# Study Guide: A Helical Binder on a Bacterial Antitoxin

The binder covers a patch of the target that is greasy in the middle and acidic along one side, built from helices and the loops beside them. The target is an antitoxin from bacteria, and the binder is a 63-residue minibinder.

Target sequence: MDRSEKKLLFDISTAIENIENYIGPQKVFEEYDSNAMLQDAVERNIEIIGEAVNRLLGINPDIKITNSRRIVDARNKIIHGYDTIENSQIWGIIIIHLPVLKAEVDHLLAK

Starting design: SKQERLYQEFQDLVKDLNYYRRPKREIVEASGGAAENSPEVRALDAEISELLAKIAVVNKRLQ

The two are predicted to dock like this:
């Protein structure tokens, strides 16, 4: 695995950790849904993740990351001001998909 | 899958929550805050409280 791939994988892992730290271990939807500053911080890190995933697929299209399209699509909706993404959709990414992505990324980094 | 059904239930509950929060916000704003404890707002708050409890349960199951 080359240096560019390792950097992108590390950036993904770090951004997921940021989101996990921001939302807290209890993972309470209403705390997220009622806090605009928290929403902005989470969305910023999803943008970082989606961009890094997109670039990683450009370098290594065969990389073993599941649901990469869902993550990239979420980033694209966030950056397009007219395609608002619902907080419940972001929350699904956080609770369902980011833990899987984190495990896959950390596994790849450990090789 | 079971996780996909739970996620759909979660999203439906949040949609219902927003459906009740919108008329509550409109009533309270139209009254300048005076209607905050009105019977109409209390009825909406009961629906909102029940939905929040259901959302918390489904959210825990998604984790």
């Amino acid at each position: 695995m080359d240096r560019s791939e390792k950097k992108l994988l590390f950036d993904i892992s770090t951004a997921i950790e940021n989101i996990e730290n921001y939302i807290g271990p209890q993972k309470v939807f209403e705390e997220y849904d009622s806090n605009a500053m928290l929403q902005d911080a989470v969305e910023r890190n999803i943008e970082i993740i989606g961009e890094a995933v997109n670039r990683l697929l450009g370098i290594n299209p065969d990389i073993k990351i599941t649901n990469s399209r869902r993550i990239v699509d979420a980033r694209n909706k966030i950056i397009h001001g007219y395609d608002t993404i619902e907080n419940s959709q972001i929350w699904g990414i956080i609770i369902i998909h980011l833990p899987v992505l984190k495990a896959e990324v950390d596994h790849l980094l450990a090789k | 899958s079971k996780q996909e059904r739970l996620y759909q239930e979660f999203q439906d509950l949040v949609k219902d929550l927003n459906y009740y929060r919108r008329p509550k916000r409109e009533i309270v704003e139209a009254s300048g805050g005076a209607a905050e404890n009105s019977p109409e707002v209390r009825a909406l708050d009961a629906e909102i409280s029940e939905l929040l409890a259901k959302i918390a349960v489904v959210n825990k199951r998604l984790q």

At the center of the patch, the target offers the aromatic rings of F29 and W91, with S88 close by. I95 and I96 add greasy surface, E30 and D33 supply negative charge, and K27 sits in a loop. In the starting design, binder helix 1 brings Y7, F10, V14 and R21 to this surface. Helix 2 brings L52, N59 and L62, and Q63 follows in the tail.

All structures and outcomes here are computed, not measured, so whether any design really binds is unknown. Each round tests one or two swaps on the current lead, which is the best design so far. Try to guess each answer before reading it.

## Round 1: Q to L at position 3, L to K at position 52

Is there any predicted binding penalty from swapping Q to L at position 3, early in helix 1, and L to K at position 52, in helix 2?

Result: None; it's a predicted bonus, and a plain one. This design becomes the current lead. K52 still packs against the target's E30 and now forms a salt bridge with it, whereas the old leucine could only pack. Residue 3 touches the target's I96 only lightly before and after. The new charge pairing is a likely reason for the gain, though the two swaps came together.

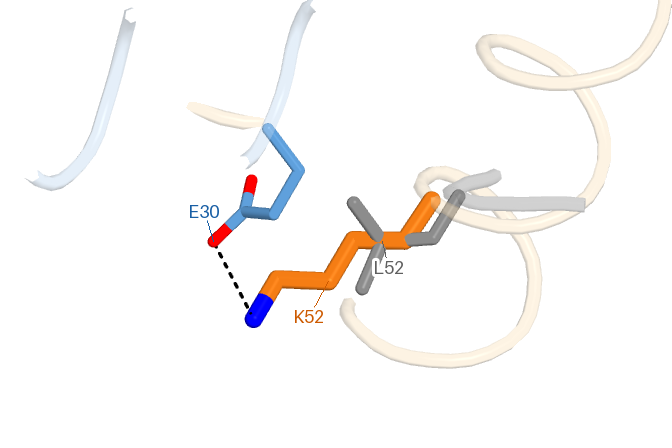
L to K at position 52, with the old side chain in gray, the new one in orange and the target's E30 in blue. Dashes in these pictures mark polar contacts in a single prediction; the description keeps to bonds found in a majority of the models.

## Round 2: L to H at position 3, V to S at position 14

Which direction does predicted binding move with L to H at position 3 and V to S at position 14, both in helix 1?

Result: Downward, by a large margin; the lead stays. V14 had packed on the target's F29 and S88, while S14 only grazes them. H3 loses the light touch on I96. The binder's Q11 gains hydrogen bonds to S88, but they don't rescue the design. Serine is smaller and more polar than valine, which probably suits the greasy F29 poorly, but the pair can't be separated.

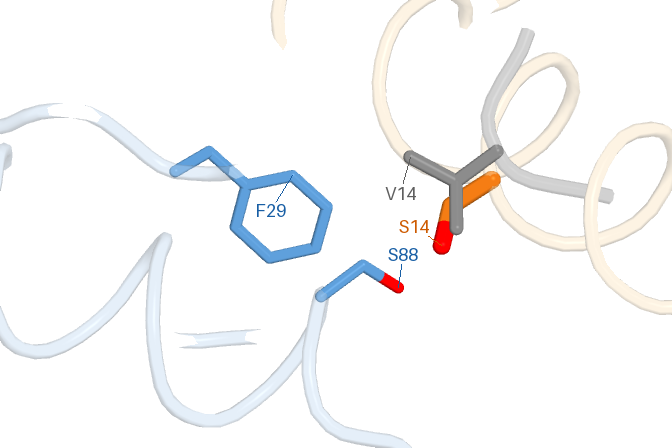
V to S at position 14, shown with the target's F29 and S88.

## Round 3: F to S at position 10, L to F at position 17

Do F to S at position 10 and L to F at position 17, both in helix 1, tend to improve or spoil predicted binding?

Result: They tend to spoil it, badly, and the lead is unchanged. F10 had packed on the target's F29, S88 and W91, and L17 had lightly touched D33. The model no longer settles on a placement for the variant, so its new contacts can't be read. Losing an aromatic ring beside two others is a plausible cause, but the share owed to position 17 is unknown.

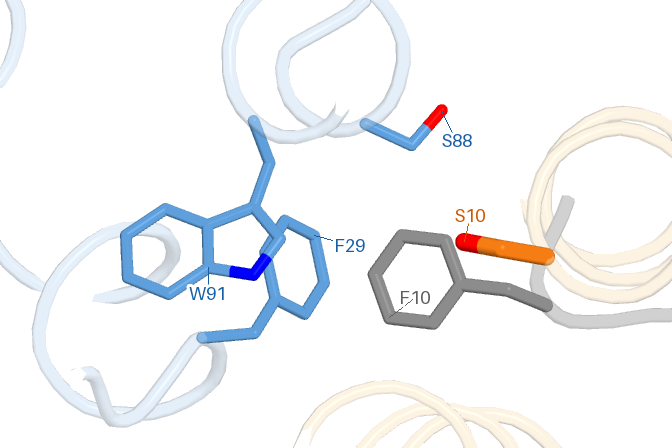
F to S at position 10, shown with the target's F29, S88 and W91.

## Round 4: N to R at position 59, L to M at position 62

Any predicted binding penalty from N to R at position 59 and L to M at position 62, near the end of helix 2?

Result: Yes, a heavy one, and the lead holds. N59's side chain had hydrogen-bonded to the backbone of the target's K27 and to W91, while L62 lightly touched I95 and I96. The variant has no reliable predicted placement. Arginine is much larger than asparagine and carries a positive charge close to K27, which may be unwelcome, but the methionine could also contribute.

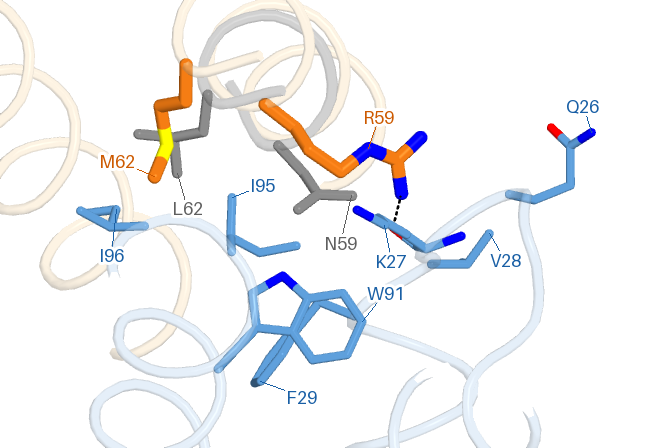
N to R at position 59 and L to M at position 62, shown with the target's Q26, K27, V28, F29, W91, I95 and I96.

## Round 5: V to M at position 14, L to F at position 17

Which way does predicted binding go with V to M at position 14 and L to F at position 17, in helix 1?

Result: Downward, and far; the lead remains. V14's packing on the target's F29 and S88 and L17's slight contact with D33 belong to the lead, and the model gives no dependable view of what replaces them. Methionine is greasy too, so polarity can't be the complaint here. Its greater length, or the bulkier ring at 17, may fit poorly.

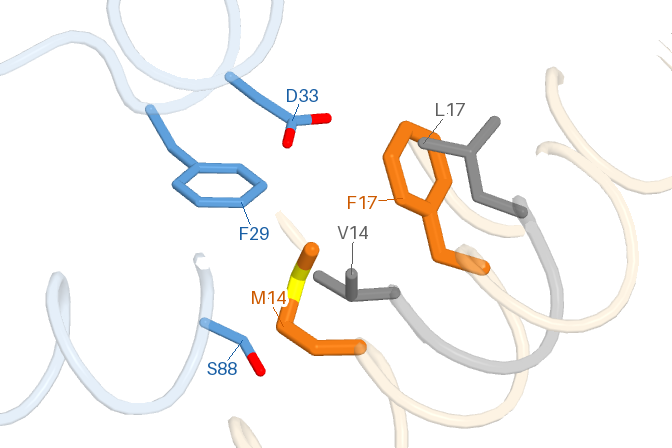
V to M at position 14 and L to F at position 17, shown with the target's F29, D33 and S88.

## Round 6: L to R at position 3, Y to A at position 7

Would L to R at position 3 and Y to A at position 7, in the first turns of helix 1, help or hurt predicted binding?

Result: They tend to hurt it, plainly, so the lead stays put. Y7 had packed on the target's G92 and I96, but A7 only brushes I96. R3 makes just light contact with I95 and I96, and K52 stops packing on E30. Alanine's small side chain probably leaves surface uncovered, though arginine at 3 may share the blame.

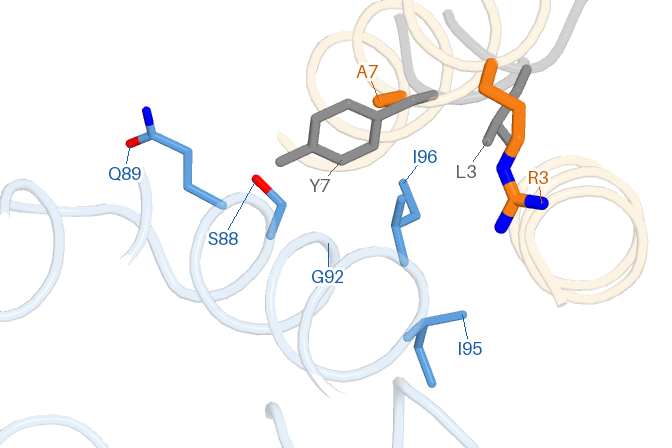
Y to A at position 7 and L to R at position 3, shown with the target's S88, Q89, G92, I95 and I96.

## Round 7: Q to L at position 63

Any predicted binding penalty from Q to L at position 63, the last residue, in the loop after helix 2?

Result: None, and no bonus either. The lead is kept. Q63 had hydrogen-bonded to the backbone of the target's K27 and packed on that residue. L63 gives up the hydrogen bond, still packs on K27 and adds packing on I95. The greasy gain may roughly offset the polar loss.

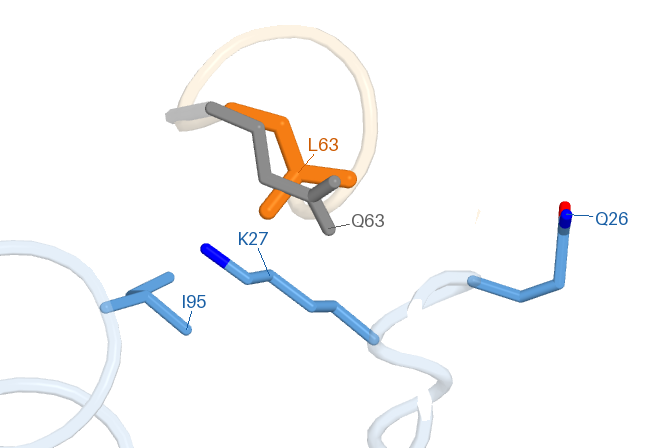
Q to L at position 63, shown with the target's Q26, K27 and I95.

## Round 8: L to A at position 3, K to L at position 52

Which direction does predicted binding take with L to A at position 3 and K to L at position 52?

Result: Downward, by a large margin, with no change of lead. L52 still packs on the target's E30 but has lost the salt bridge, and A3 no longer reaches the target steadily. The binder's L62 gains packing on I96, which isn't enough. Removing the positive charge opposite E30 is a likely part of the cost; this round alone can't say how large a part.

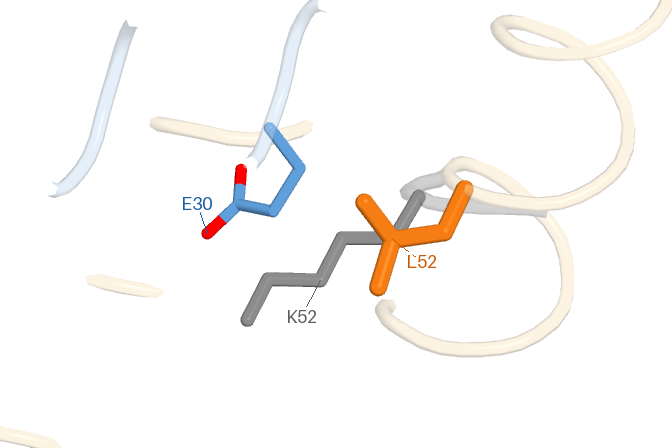
K to L at position 52, shown with the target's E30.

## Round 9: F to I at position 10, L to V at position 62

Do F to I at position 10, in helix 1, and L to V at position 62, in helix 2, improve or spoil predicted binding?

Result: They tend to spoil it severely, and the lead survives. F10's packing on the target's F29, S88 and W91 and L62's light touch on I95 and I96 can't be traced into the variant, whose placement is uncertain. Both new side chains are greasy but differ in shape from the old ones. Which swap matters more is unresolved here.

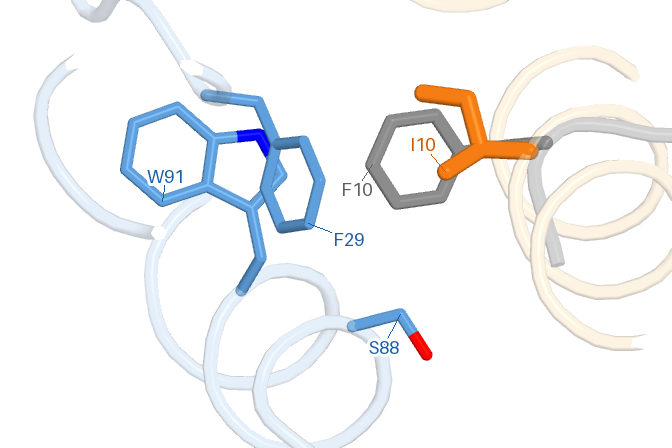
F to I at position 10, shown with the target's F29, S88 and W91.

## Round 10: Y to P at position 7, Q to N at position 11

Any predicted binding penalty from Y to P at position 7 and Q to N at position 11, both in helix 1?

Result: Yes, a large one; the lead carries on. Y7 had packed on the target's G92 and I96, and Q11 had lightly met S88 and Q89. No trustworthy placement emerges for the variant. Proline tends to disrupt helices, so it may disturb more than its own contacts, but the swap at 11 isn't cleared.

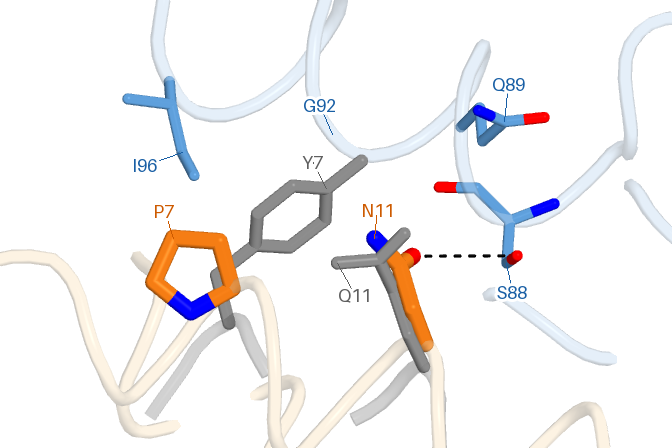
Y to P at position 7 and Q to N at position 11, shown with the target's S88, Q89, G92 and I96.

## Round 11: N to F at position 59

Which way does predicted binding shift with N to F at position 59, in helix 2?

Result: Downward, and steeply, so the lead is untouched. This swap stands alone, so the loss belongs to it. N59's side chain had hydrogen-bonded to the backbone of the target's K27 and to W91. Phenylalanine's side chain can't make such hydrogen bonds and is bulkier, which probably explains the damage, although the model offers no clear replacement pose.

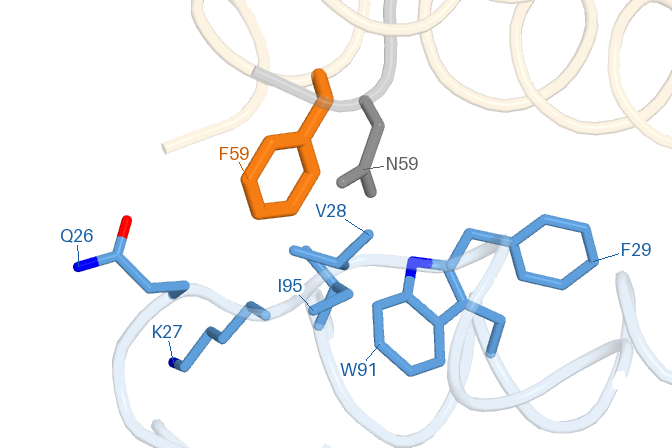
N to F at position 59, shown with the target's Q26, K27, V28, F29, W91 and I95.

## Round 12: Q to D at position 63

Does Q to D at position 63, in the tail, tend to improve or spoil predicted binding?

Result: It tends to spoil it, by a large margin, and the lead stands. Yet D63 forms a salt bridge with the target's K27, L3 and L62 pack on I96, and Y7 hydrogen-bonds to the backbone of Q89. The hydrogen bond to K27's backbone is gone, but leucine at 63 lost that too at no clear cost. The contacts don't explain this result.

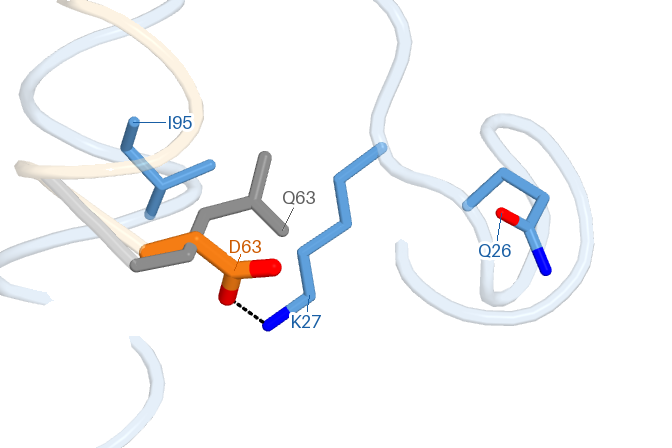
Q to D at position 63, shown with the target's Q26, K27 and I95.

## Round 13: F to I at position 10, Q to Y at position 63

Any predicted binding penalty from F to I at position 10 together with Q to Y at position 63?

Result: Yes, and a severe one; the lead doesn't move. F10 had packed on the target's F29, S88 and W91, while Q63 had packed on K27 and hydrogen-bonded to its backbone. The model can't place the new pair with confidence. Losing the ring at 10 is a reasonable suspect, but this round leaves tyrosine at 63 unjudged.

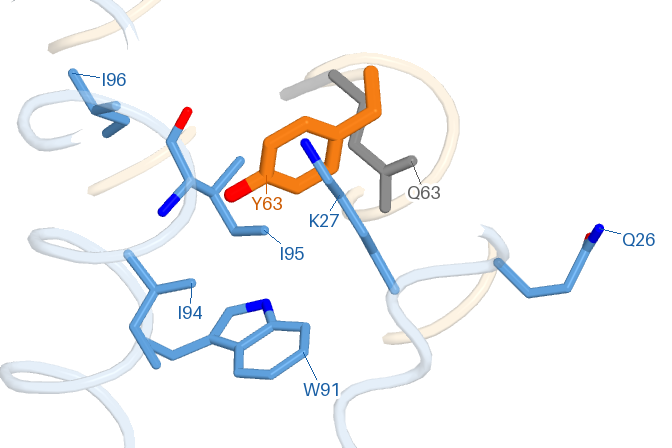
Q to Y at position 63, laid onto the earlier design's pose, with the target's Q26, K27, W91, I94, I95 and I96.

## Round 14: F to I at position 10

Which direction does predicted binding move with F to I at position 10 on its own?

Result: Downward, far down, and the lead stays. With no partner swap, the loss is due to this position. The phenylalanine had packed on the target's F29, S88 and W91, and the variant again lacks a firm pose. Isoleucine is greasy but not aromatic, so greasiness alone seems insufficient beside those two rings.

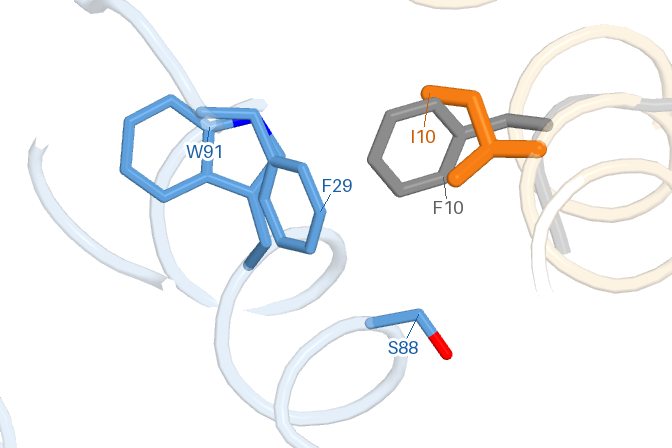
F to I at position 10, laid onto the earlier design's pose, with the target's F29, S88 and W91.

## Round 15: K to L at position 52

Does K to L at position 52, in helix 2, help or harm predicted binding when made alone?

Result: It tends to harm it, plainly, though less than when paired with alanine at 3. The lead is kept. L52 still packs on the target's E30 but lacks the salt bridge, and a new hydrogen bond from Y7 to the backbone of Q89 doesn't make up for it. The lost charge pairing is the likely reason.

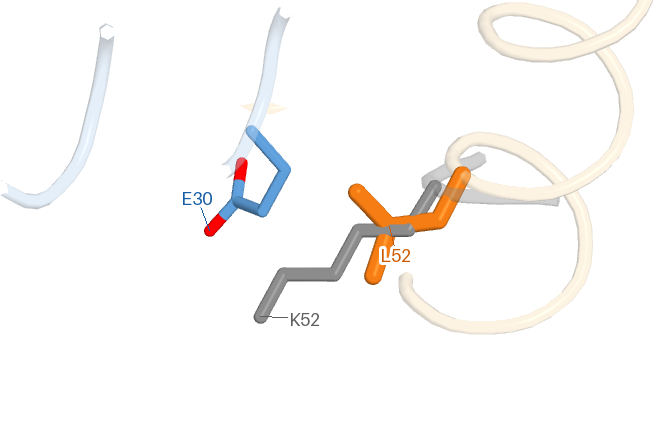
K to L at position 52, shown with the target's E30.

## Round 16: N to D at position 59

Any predicted binding penalty from N to D at position 59, in helix 2?

Result: None; it's a predicted bonus, a plain one, and this design is the new current lead. D59 keeps the hydrogen bond to the target's W91, trades the one to K27's backbone for one to F29's backbone, and packs on F29. Y7 also gains a hydrogen bond to the backbone of Q89. Aspartate is close to asparagine in size and still polar, so it can plausibly keep the site's hydrogen bonding.

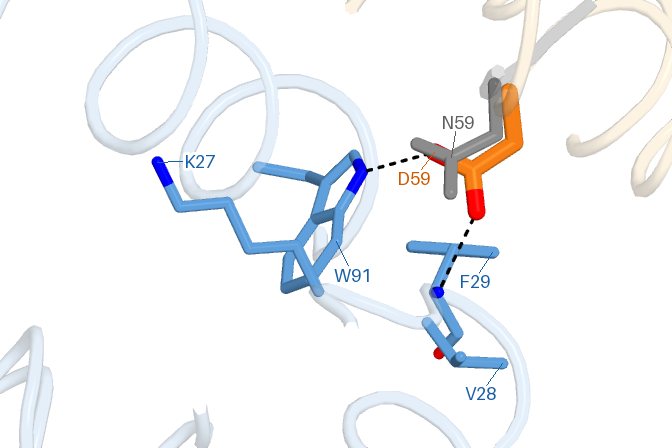
N to D at position 59, shown with the target's K27, V28, F29 and W91.

## Round 17: V to L at position 28, A to V at position 46

Which way does predicted binding move with V to L at position 28, in helix 1, and A to V at position 46, in helix 2?

Result: Nowhere; it stays about flat, and the lead from round 16 remains. Neither binder residue steadily contacts the target before or after. Y7 loses its hydrogen bond to the backbone of Q89, with no clear effect on the outcome. Small greasy-for-greasy changes away from the interface would be expected to matter little.

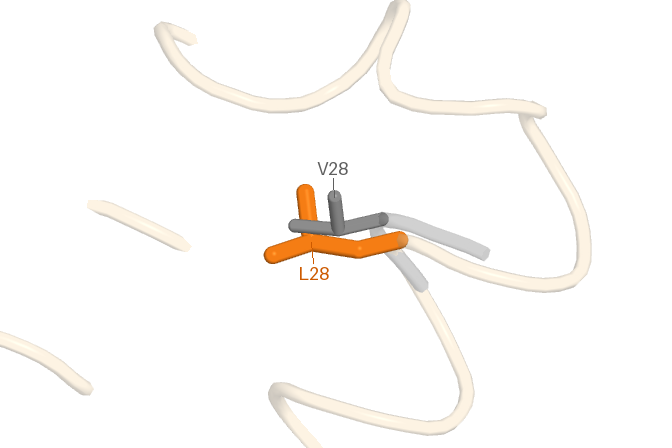
V to L at position 28, with no target residue close enough to be drawn.

## The Best Design

The overall best is the design from round 16. It differs from the start by L3, K52 and D59, and its predicted binding is far better.

Final design: SKLERLYQEFQDLVKDLNYYRRPKREIVEASGGAAENSPEVRALDAEISELKAKIAVVDKRLQ

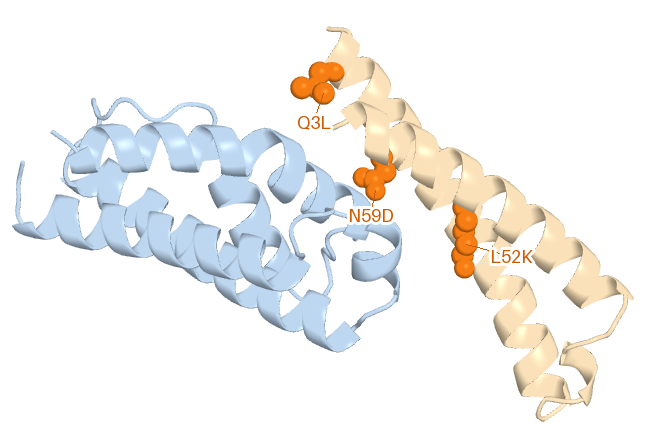
The whole final complex, with the target in pale blue, the binder in pale orange and the side chains that differ from the start as orange spheres.

## What This Target Wants from a Binder

The predictions favor an aromatic side chain at position 10, against the target's F29 and W91: isoleucine fails there even alone. Valine at 14 supports the same patch, and both replacements did badly, though always with a partner swap. Tyrosine at 7 is also worth keeping, with the same caution.

Opposite the target's acidic side, the predictions favor positive charge. Lysine at 52 beats leucine there, and R21, never varied, forms salt bridges with E30 and D33. At 59, they favor a compact polar residue, aspartate over asparagine, and disfavor phenylalanine; arginine failed only in company.

Leucine at 3 looks useful but is never tested alone. At 63, glutamine and leucine are about equal, while aspartate is best avoided, for reasons the contacts don't show. Positions 17 and 62 remain unsettled, since their swaps always came with others. Positions 28 and 46 seem to tolerate small greasy changes.